Researcher: The target is the KARI N-terminal Rossmann domain-containing protein from Effusibacillus: MGDFAELKGKTVALLGYDNIAIEQAKKLRELGIKVIIGVREGWNEEAAKQDGFQVFNLHEAVAQADIIQVW

The starting antibody Fv, numbered sequentially along each chain, is: VH: QVHLEESGGGLVKPGGSLRLSCVASGFEFSKKAMSWIRQAPGKGLEWLSYISQKGDKVSNADSMKGRFTISRDNARSSLYLQVHSLRVEDTAVYYCARVVRLFGSGNIFFLHWGQGTLVTVSS VL: QSALTQPPSASGTPGQRVTISCSGSSSNIGSNPVHWYQQLPGTAPKLLIYSDSLRHSGVPDRFSGSRSGTSASLAISGLRSEDEADYYCAAYDVGTNEDVFGTGTKVTVL

The two are predicted to dock like this:
Amino acid sequence: MGDFAELKGKTVALLGYDNIAIEQAKKLRELGIKVIIGVREGWNEEAAKQDGFQVFNLHEAVAQADIIQVW
Amino acid sequence: QVHLEESGGGLVKPGGSLRLSCVASGFEFSKKAMSWIRQAPGKGLEWLSYISQKGDKVSNADSMKGRFTISRDNARSSLYLQVHSLRVEDTAVYYCARVVRLFGSGNIFFLHWGQGTLVTVSS
Amino acid sequence: QSALTQPPSASGTPGQRVTISCSGSSSNIGSNPVHWYQQLPGTAPKLLIYSDSLRHSGVPDRFSGSRSGTSASLAISGLRSEDEADYYCAAYDVGTNEDVFGTGTKVTVL
């Protein structure tokens, strides 16, 4: 399933910001979808911040999200 | 603090109707999908219904088809379940819950739960 | 509505490891991540683990989850008296388009 139409107007939280998650995050932002990043213990949040995303810990990201995607 | 408060339960005879309510606070209710779940006394959990943030998409368990109607009033931060043609087997605690959806499927989980309201269907 | 199969009970002494299985089919657990809920006596359920293995806020790391094939498992290591509760798995079923709970497992601490 790759239908992004149902994501419009919703907050998507990506849980993780590795090589694969980065590509997904940027793609969703290009489509005009609001994306926030949830970081796990030990993950580098600076890359996501430098790419312009709001970053939260996992539970804060989940609390704000309509939809989550786990990486 | 997130809070969900169910009400509207009570004793009703078979064939009767009730309207259950759930008032939300501590989060942006109008931006969150919601569900109803029930639990018969001494039994497990049973998902009943889902409603999208705007109320334009609804999904119901097949067992509830035609008898239960989920709705919401975002201005009042309220979720409703209208229950008709009640049977003894509908006796349960009814919970409202805030939904989070996983991307790519209908898979959801229930992040926050209310305390429940008891519906007893008895002659 | 179909249910995911769990053992009705499990028990252990303080400090032991208890595991709870959750069996489904290719249309639910085999296709979708599993979530777990804890229901302490006399209370509403609360989220314990979501998306197979992610712990909800405040859940200690002695709770862990996994999924393989058409089955999922919840493990409680270092069992404590406050873990005495009912535990439910849940998953989406693509065949029925419904969210399905497991039958529930009562964990008793001896």

Modeller: All structures and binding outcomes here are computed predictions, with no experiment behind them.

Researcher: What happens with VH Lys31Arg and Arg101Lys plus VL Tyr50Gly and Ser57Gly?

Modeller: VH Lys31 grazes target Asp66, while VH Arg101 forms a salt bridge with target Glu6 and backbone hydrogen bonds with Asp66 and Ile68. VL Tyr50 covers target Val62 and Ile68, and VL Ser57 meets target His59. Predicted affinity is far lower, and no reliable complex emerges. Stripping the tyrosine ring from a hydrophobic patch may contribute, but no edit is isolated.

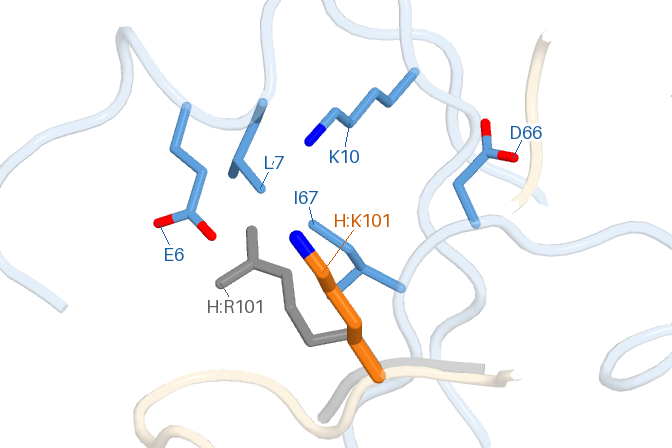
VH Arg101Lys is shown near target Glu6, Lys10 and Asp66, with the old side chain gray, the new one orange and target residues blue. Each close-up shows one of several predicted models, with close polar atoms joined by dashes; a bond that most other predictions lack is treated as absent in the text.

Researcher: And VH Phe103Asn alone?

Modeller: The phenylalanine rests against target Phe4, Leu7, Ile67 and Gln69. The variant is expected to be a weaker binder. Asparagine keeps the backbone bond to target Ile68 and touches Met1 and Gln69, but loses Phe4, Leu7 and Ile67. A small polar amide probably suits this greasy surface poorly.

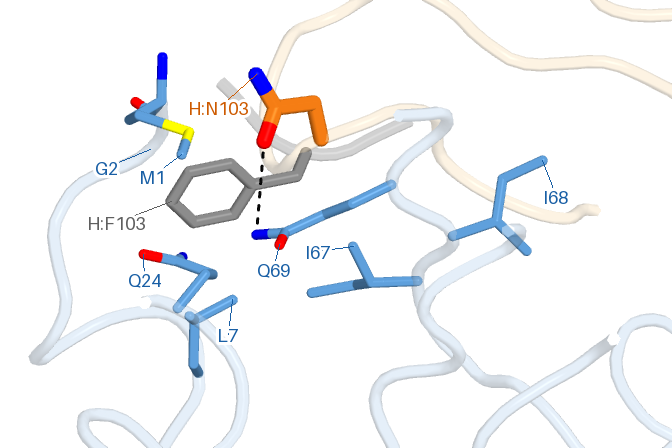
VH Phe103Asn is shown with target Met1, Leu7, Ile67 and Gln69.

Researcher: What about VH Glu28Ile, Arg101Gln and Phe103Leu with VL Pro33Ala?

Modeller: VH Glu28 and VL Pro33 have no lasting contacts, whereas VH Arg101 pairs with target Glu6 and VH Phe103 covers the patch around target Leu7. Predicted affinity decreases. Glutamine keeps the backbone bonds but loses the salt bridge, and leucine trades target Phe4 for Met1 while holding the rest of the patch. The lost charge pair is a plausible cause, though the edits are confounded.

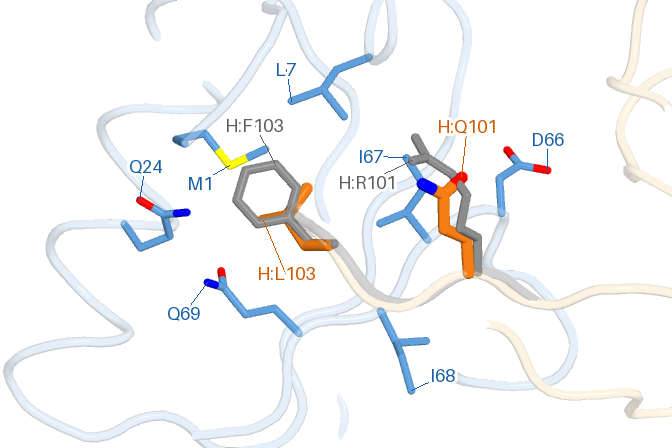
VH Phe103Leu and Arg101Gln appear beside target Leu7, Asp66, Ile67 and Ile68.

Researcher: Suppose VH Lys32Leu and Phe103Leu come with VL Ser51Leu and Leu54Phe.

Modeller: VH Lys32 bridges to target Asp66 and bonds to the Gln64 backbone, and VH Phe103 occupies its hydrophobic patch. VL Leu54 leans on target Val70, which VL Ser51 only brushes. This variant is far less likely to bind, by the model. Its placement is too uncertain to read contacts from, though leucine cannot supply the lysine's polar bonds, which may matter.

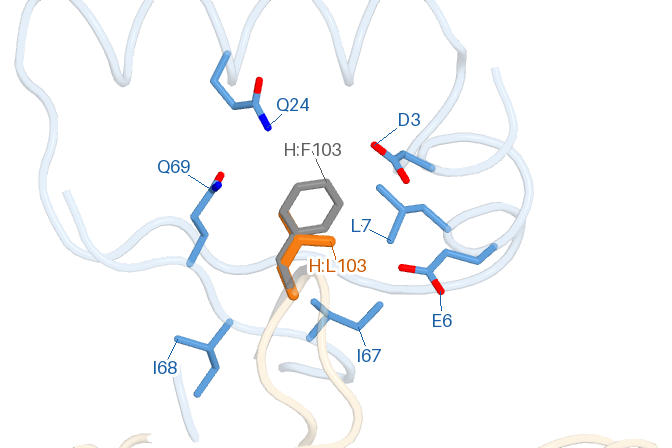
VH Phe103Leu is drawn among target Leu7, Ile67 and Gln69.

Researcher: How do VH Gln53Asn and Ile108Phe fare?

Modeller: VH Gln53 skims target Lys10 and Asp66, and VH Ile108 has no regular partner. Predicted affinity is about the same, so the starting design remains the current lead. Asparagine retains a faint touch on target Lys10, and phenylalanine finds no stable contact, suggesting that both positions are peripheral.

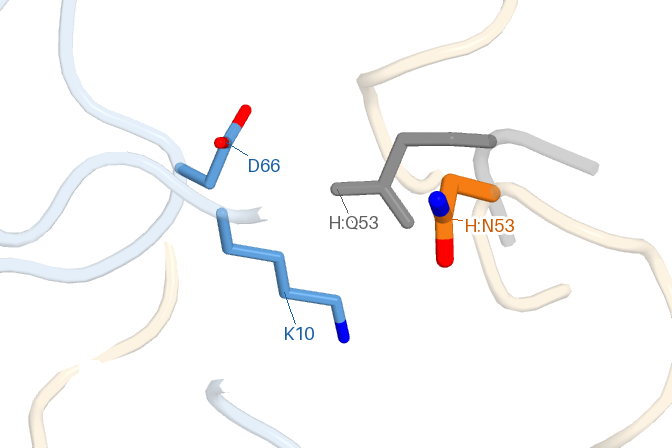
VH Gln53Asn is shown with target Lys10 and Asp66.

Researcher: What of VH Arg101Gly, Leu102Ile and Phe109Leu with VL Tyr50Arg?

Modeller: VH Arg101 pairs with target Glu6. The other three all touch target Ile68, with both aromatics also reaching Val62. Predicted affinity decreases sharply, and there is no dependable binding arrangement. Glycine may loosen the loop while the new arginine puts charge on a nonpolar patch, but blame cannot be divided.

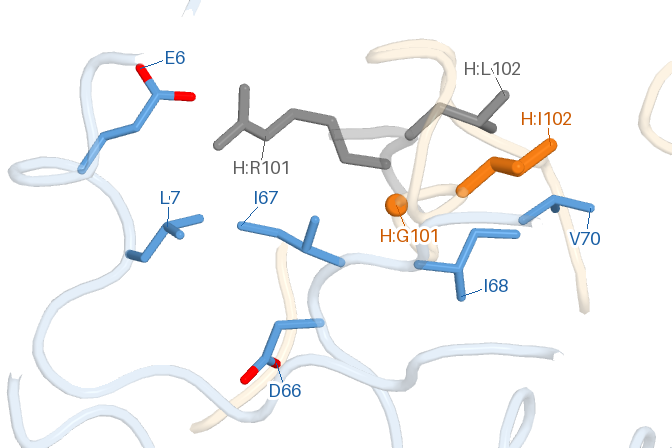
VH Arg101Gly and Leu102Ile are laid onto the earlier design's pose, near target Glu6, Asp66 and Ile68.

Researcher: And VH Phe103Leu with VL Leu54Glu, His56Asn and Asp99Gln?

Modeller: VH Phe103 sits against target Phe4, Leu7, Ile67 and Gln69, and VL Leu54 against target Val70. VL His56 and Asp99 make no consistent contact. Predicted affinity increases, and all four edits pass into the current lead.

VL Glu54 gains a salt bridge to target Arg40 while still touching Val70. VH Leu103 keeps its patch apart from target Phe4, VL Asn56 brushes target His59, and VL Gln99 stays unengaged. VL Tyr50 now also reaches target Leu15. The new charge pair is an attractive explanation, but it is not tested separately.

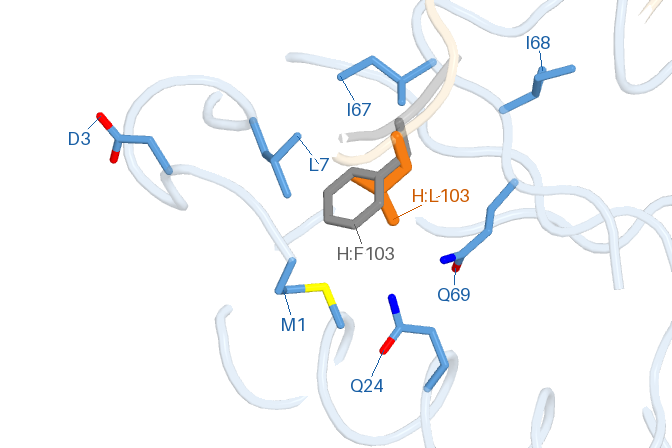
VH Phe103Leu appears with target Leu7, Ile67, Ile68 and Gln69.

Researcher: What does VH Val100Trp do from there?

Modeller: The valine nestles against target Ile68. The variant is expected to be a far weaker binder and yields no trustworthy pose. Tryptophan is probably too bulky for a position so close to where the loop's backbone pairs with the target's.

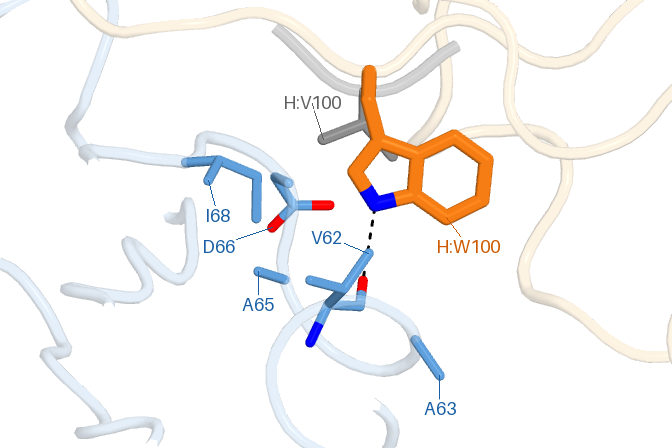
VH Val100Trp is shown near target Val62, Asp66 and Ile68.

Researcher: How about VL Arg55Tyr and Ser57Gln?

Modeller: Both original residues meet target His59, the arginine only faintly. The variant is superior by the score and becomes the current lead. Tyrosine still just grazes that histidine and glutamine lies against it, so the contacts don't explain the gain.

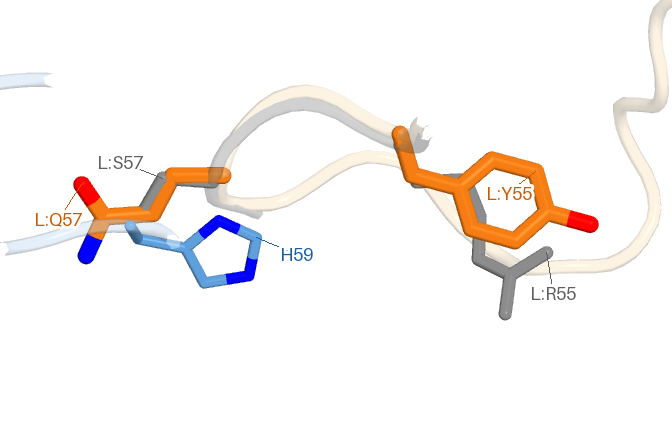
VL Ser57Gln and Arg55Tyr are drawn with target His59.

Researcher: And VH Phe109Tyr with VL Tyr55Phe?

Modeller: VH Phe109 covers target Val62 and Ile68, while VL Tyr55 skims target His59. Predicted affinity is much lower. VH Tyr109 loses target Val62, and VL Phe55 keeps its light touch. Nearby, the bond to the target Ala65 backbone shifts from VH Arg98 to VH Lys32, VH Arg101 loses its backbone bond to target Asp66, and VH Gln53 leaves target Lys10. A hydroxyl forced onto the hydrophobic patch may unsettle the loop, although the VL edit could contribute.

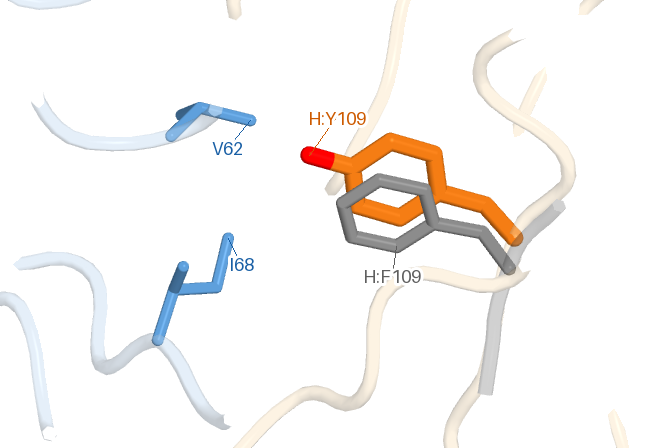
VH Phe109Tyr is shown beside target Val62 and Ile68.

Researcher: What follows from VH Lys31Arg, Arg101Leu and Leu103Phe with VL Tyr55Thr?

Modeller: VH Lys31 grazes target Asp66, VH Arg101 bridges to target Glu6, VH Leu103 contacts target Leu7, Ile67 and Gln69, and VL Tyr55 brushes target His59. The variant is inferior by the score. VH Leu101 keeps the backbone bonds and touches target Ile67 but cannot form the salt bridge. VH Arg31 adds only glancing contacts with target Gly9 and Thr11, and the other two positions keep their partners. Again, the missing charge pair is a suspect.

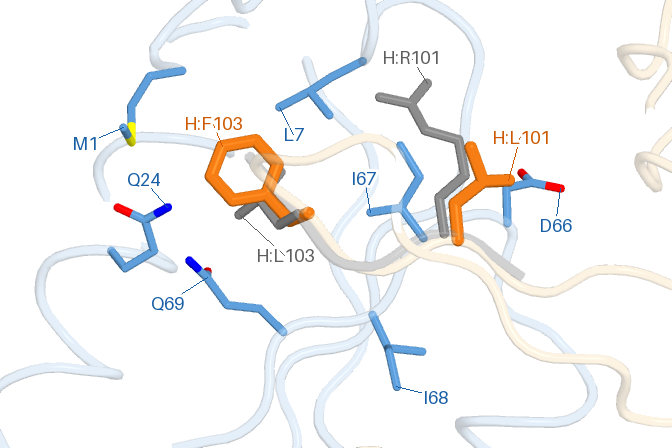
VH Leu103Phe and Arg101Leu appear with target Leu7, Asp66, Ile67 and Gln69.

Researcher: What about VH Leu103Asn by itself?

Modeller: The leucine lies against target Leu7, Ile67 and Gln69. Predicted affinity decreases greatly. Asparagine holds target Gln69 and the Ile68 backbone bond but gives up both hydrophobic partners. VH Gln53 also loses target Lys10, and VH Arg101 its backbone bond to target Asp66. Both asparagine variants suggest that this position needs a nonpolar side chain.

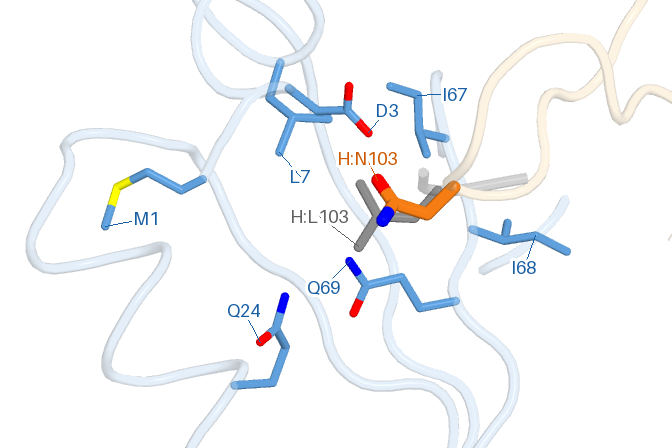
VH Leu103Asn is drawn among target Leu7, Ile67 and Gln69.

Researcher: And VH Lys57Pro with VL Gln57Ser?

Modeller: VH Lys57 forms a salt bridge with target Glu6, and VL Gln57 rests on target His59. Predicted affinity is essentially unchanged, and neither edit is kept. Proline loses the bridge, while serine maintains the histidine contact. This bridge may be dispensable because VH Arg101 also pairs with that glutamate.

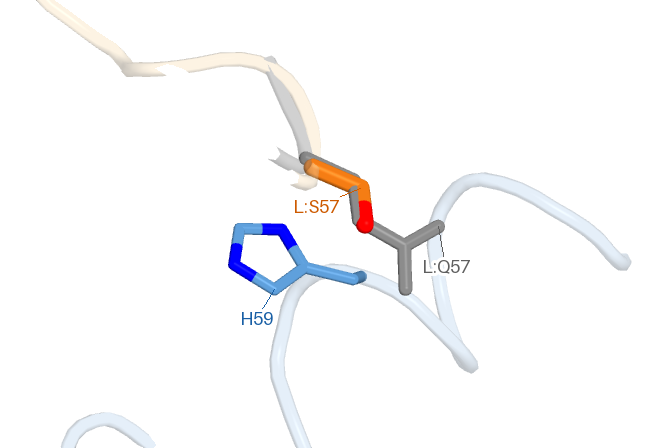
VL Gln57Ser is shown with target His59.

Researcher: How does VH Glu28Pro fare?

Modeller: The glutamate has no persistent target contact. The variant is about level by the score, so the current lead stands. Proline has none either, consistent with a tolerant position outside the interface.

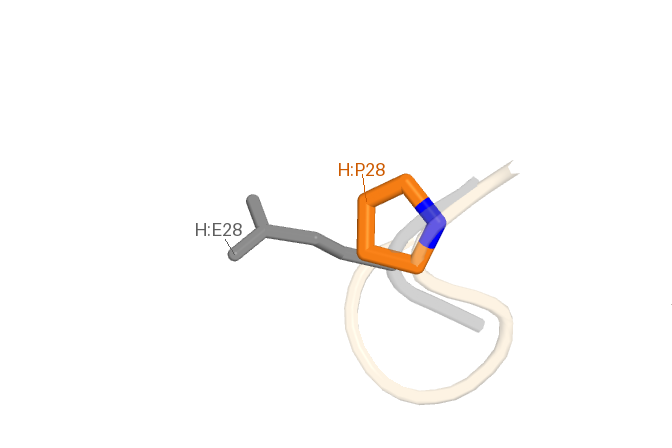
VH Glu28Pro is shown with no target residue close enough to draw.

Researcher: What about VL Tyr92His?

Modeller: This tyrosine has no regular partner on the target. The variant is about as likely to bind, by the model, and is not carried forward. Histidine likewise stays unengaged, which probably explains the indifference.

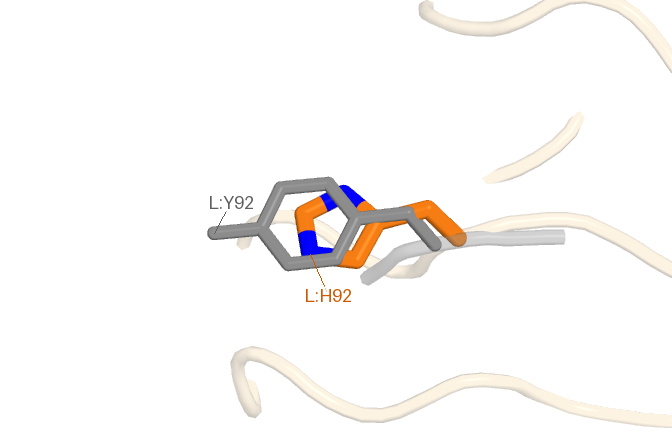
VL Tyr92His appears without any target residue in drawing range.

Researcher: And VH Gly106Asn?

Modeller: The glycine lies in CDR-H3 without a stable target contact. Predicted affinity is higher, and the edit joins the current lead. Asparagine makes no stable contact either, so contacts don't account for this. It might restrict the loop's flexibility, but that is conjecture.

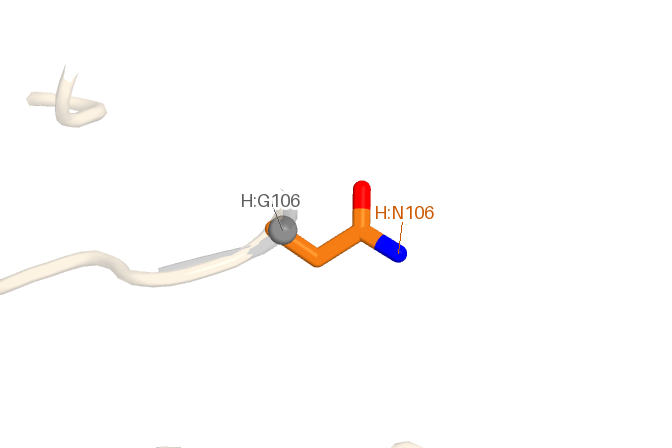
VH Gly106Asn is drawn with no target residue near enough to include.

Researcher: Which design is best overall?

Modeller: It carries VH Phe103Leu and Gly106Asn with VL Leu54Glu, Arg55Tyr, His56Asn, Ser57Gln and Asp99Gln. Its predicted affinity is far higher than the starting design's, and its interface is modelled with confidence. Its sequence is: VH: QVHLEESGGGLVKPGGSLRLSCVASGFEFSKKAMSWIRQAPGKGLEWLSYISQKGDKVSNADSMKGRFTISRDNARSSLYLQVHSLRVEDTAVYYCARVVRLLGSNNIFFLHWGQGTLVTVSS VL: QSALTQPPSASGTPGQRVTISCSGSSSNIGSNPVHWYQQLPGTAPKLLIYSDSEYNQGVPDRFSGSRSGTSASLAISGLRSEDEADYYCAAYDVGTNEQVFGTGTKVTVL

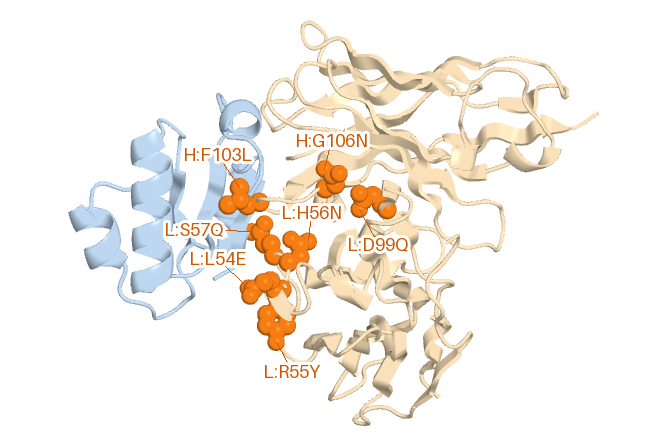
The whole final complex shows the target in pale blue and the binder in pale orange, with side chains that differ from the start as orange spheres.

Researcher: So what does this target want from a binder?

Modeller: The predictions favor a CDR-H3 whose backbone, at VH positions 101 and 103, pairs with target Asp66 and Ile68, flanked by well-fitted hydrophobic side chains. VH position 103 suits leucine or phenylalanine against target Leu7 and Ile67. VH Val100, Leu102 and Phe109 and VL Tyr50 surround target Ile68, with the aromatics also covering Val62.

Around that core, the favored designs match charges: VH Lys32 with target Asp66, VH Arg101 with target Glu6, and VL Glu54 with target Arg40, though none is tested alone. The predictions argue most directly against great bulk at VH position 100 and a small polar residue at VH position 103. Combined edits also caution against adding a hydroxyl to VH Phe109, replacing VL Tyr50 or giving up VH Arg101.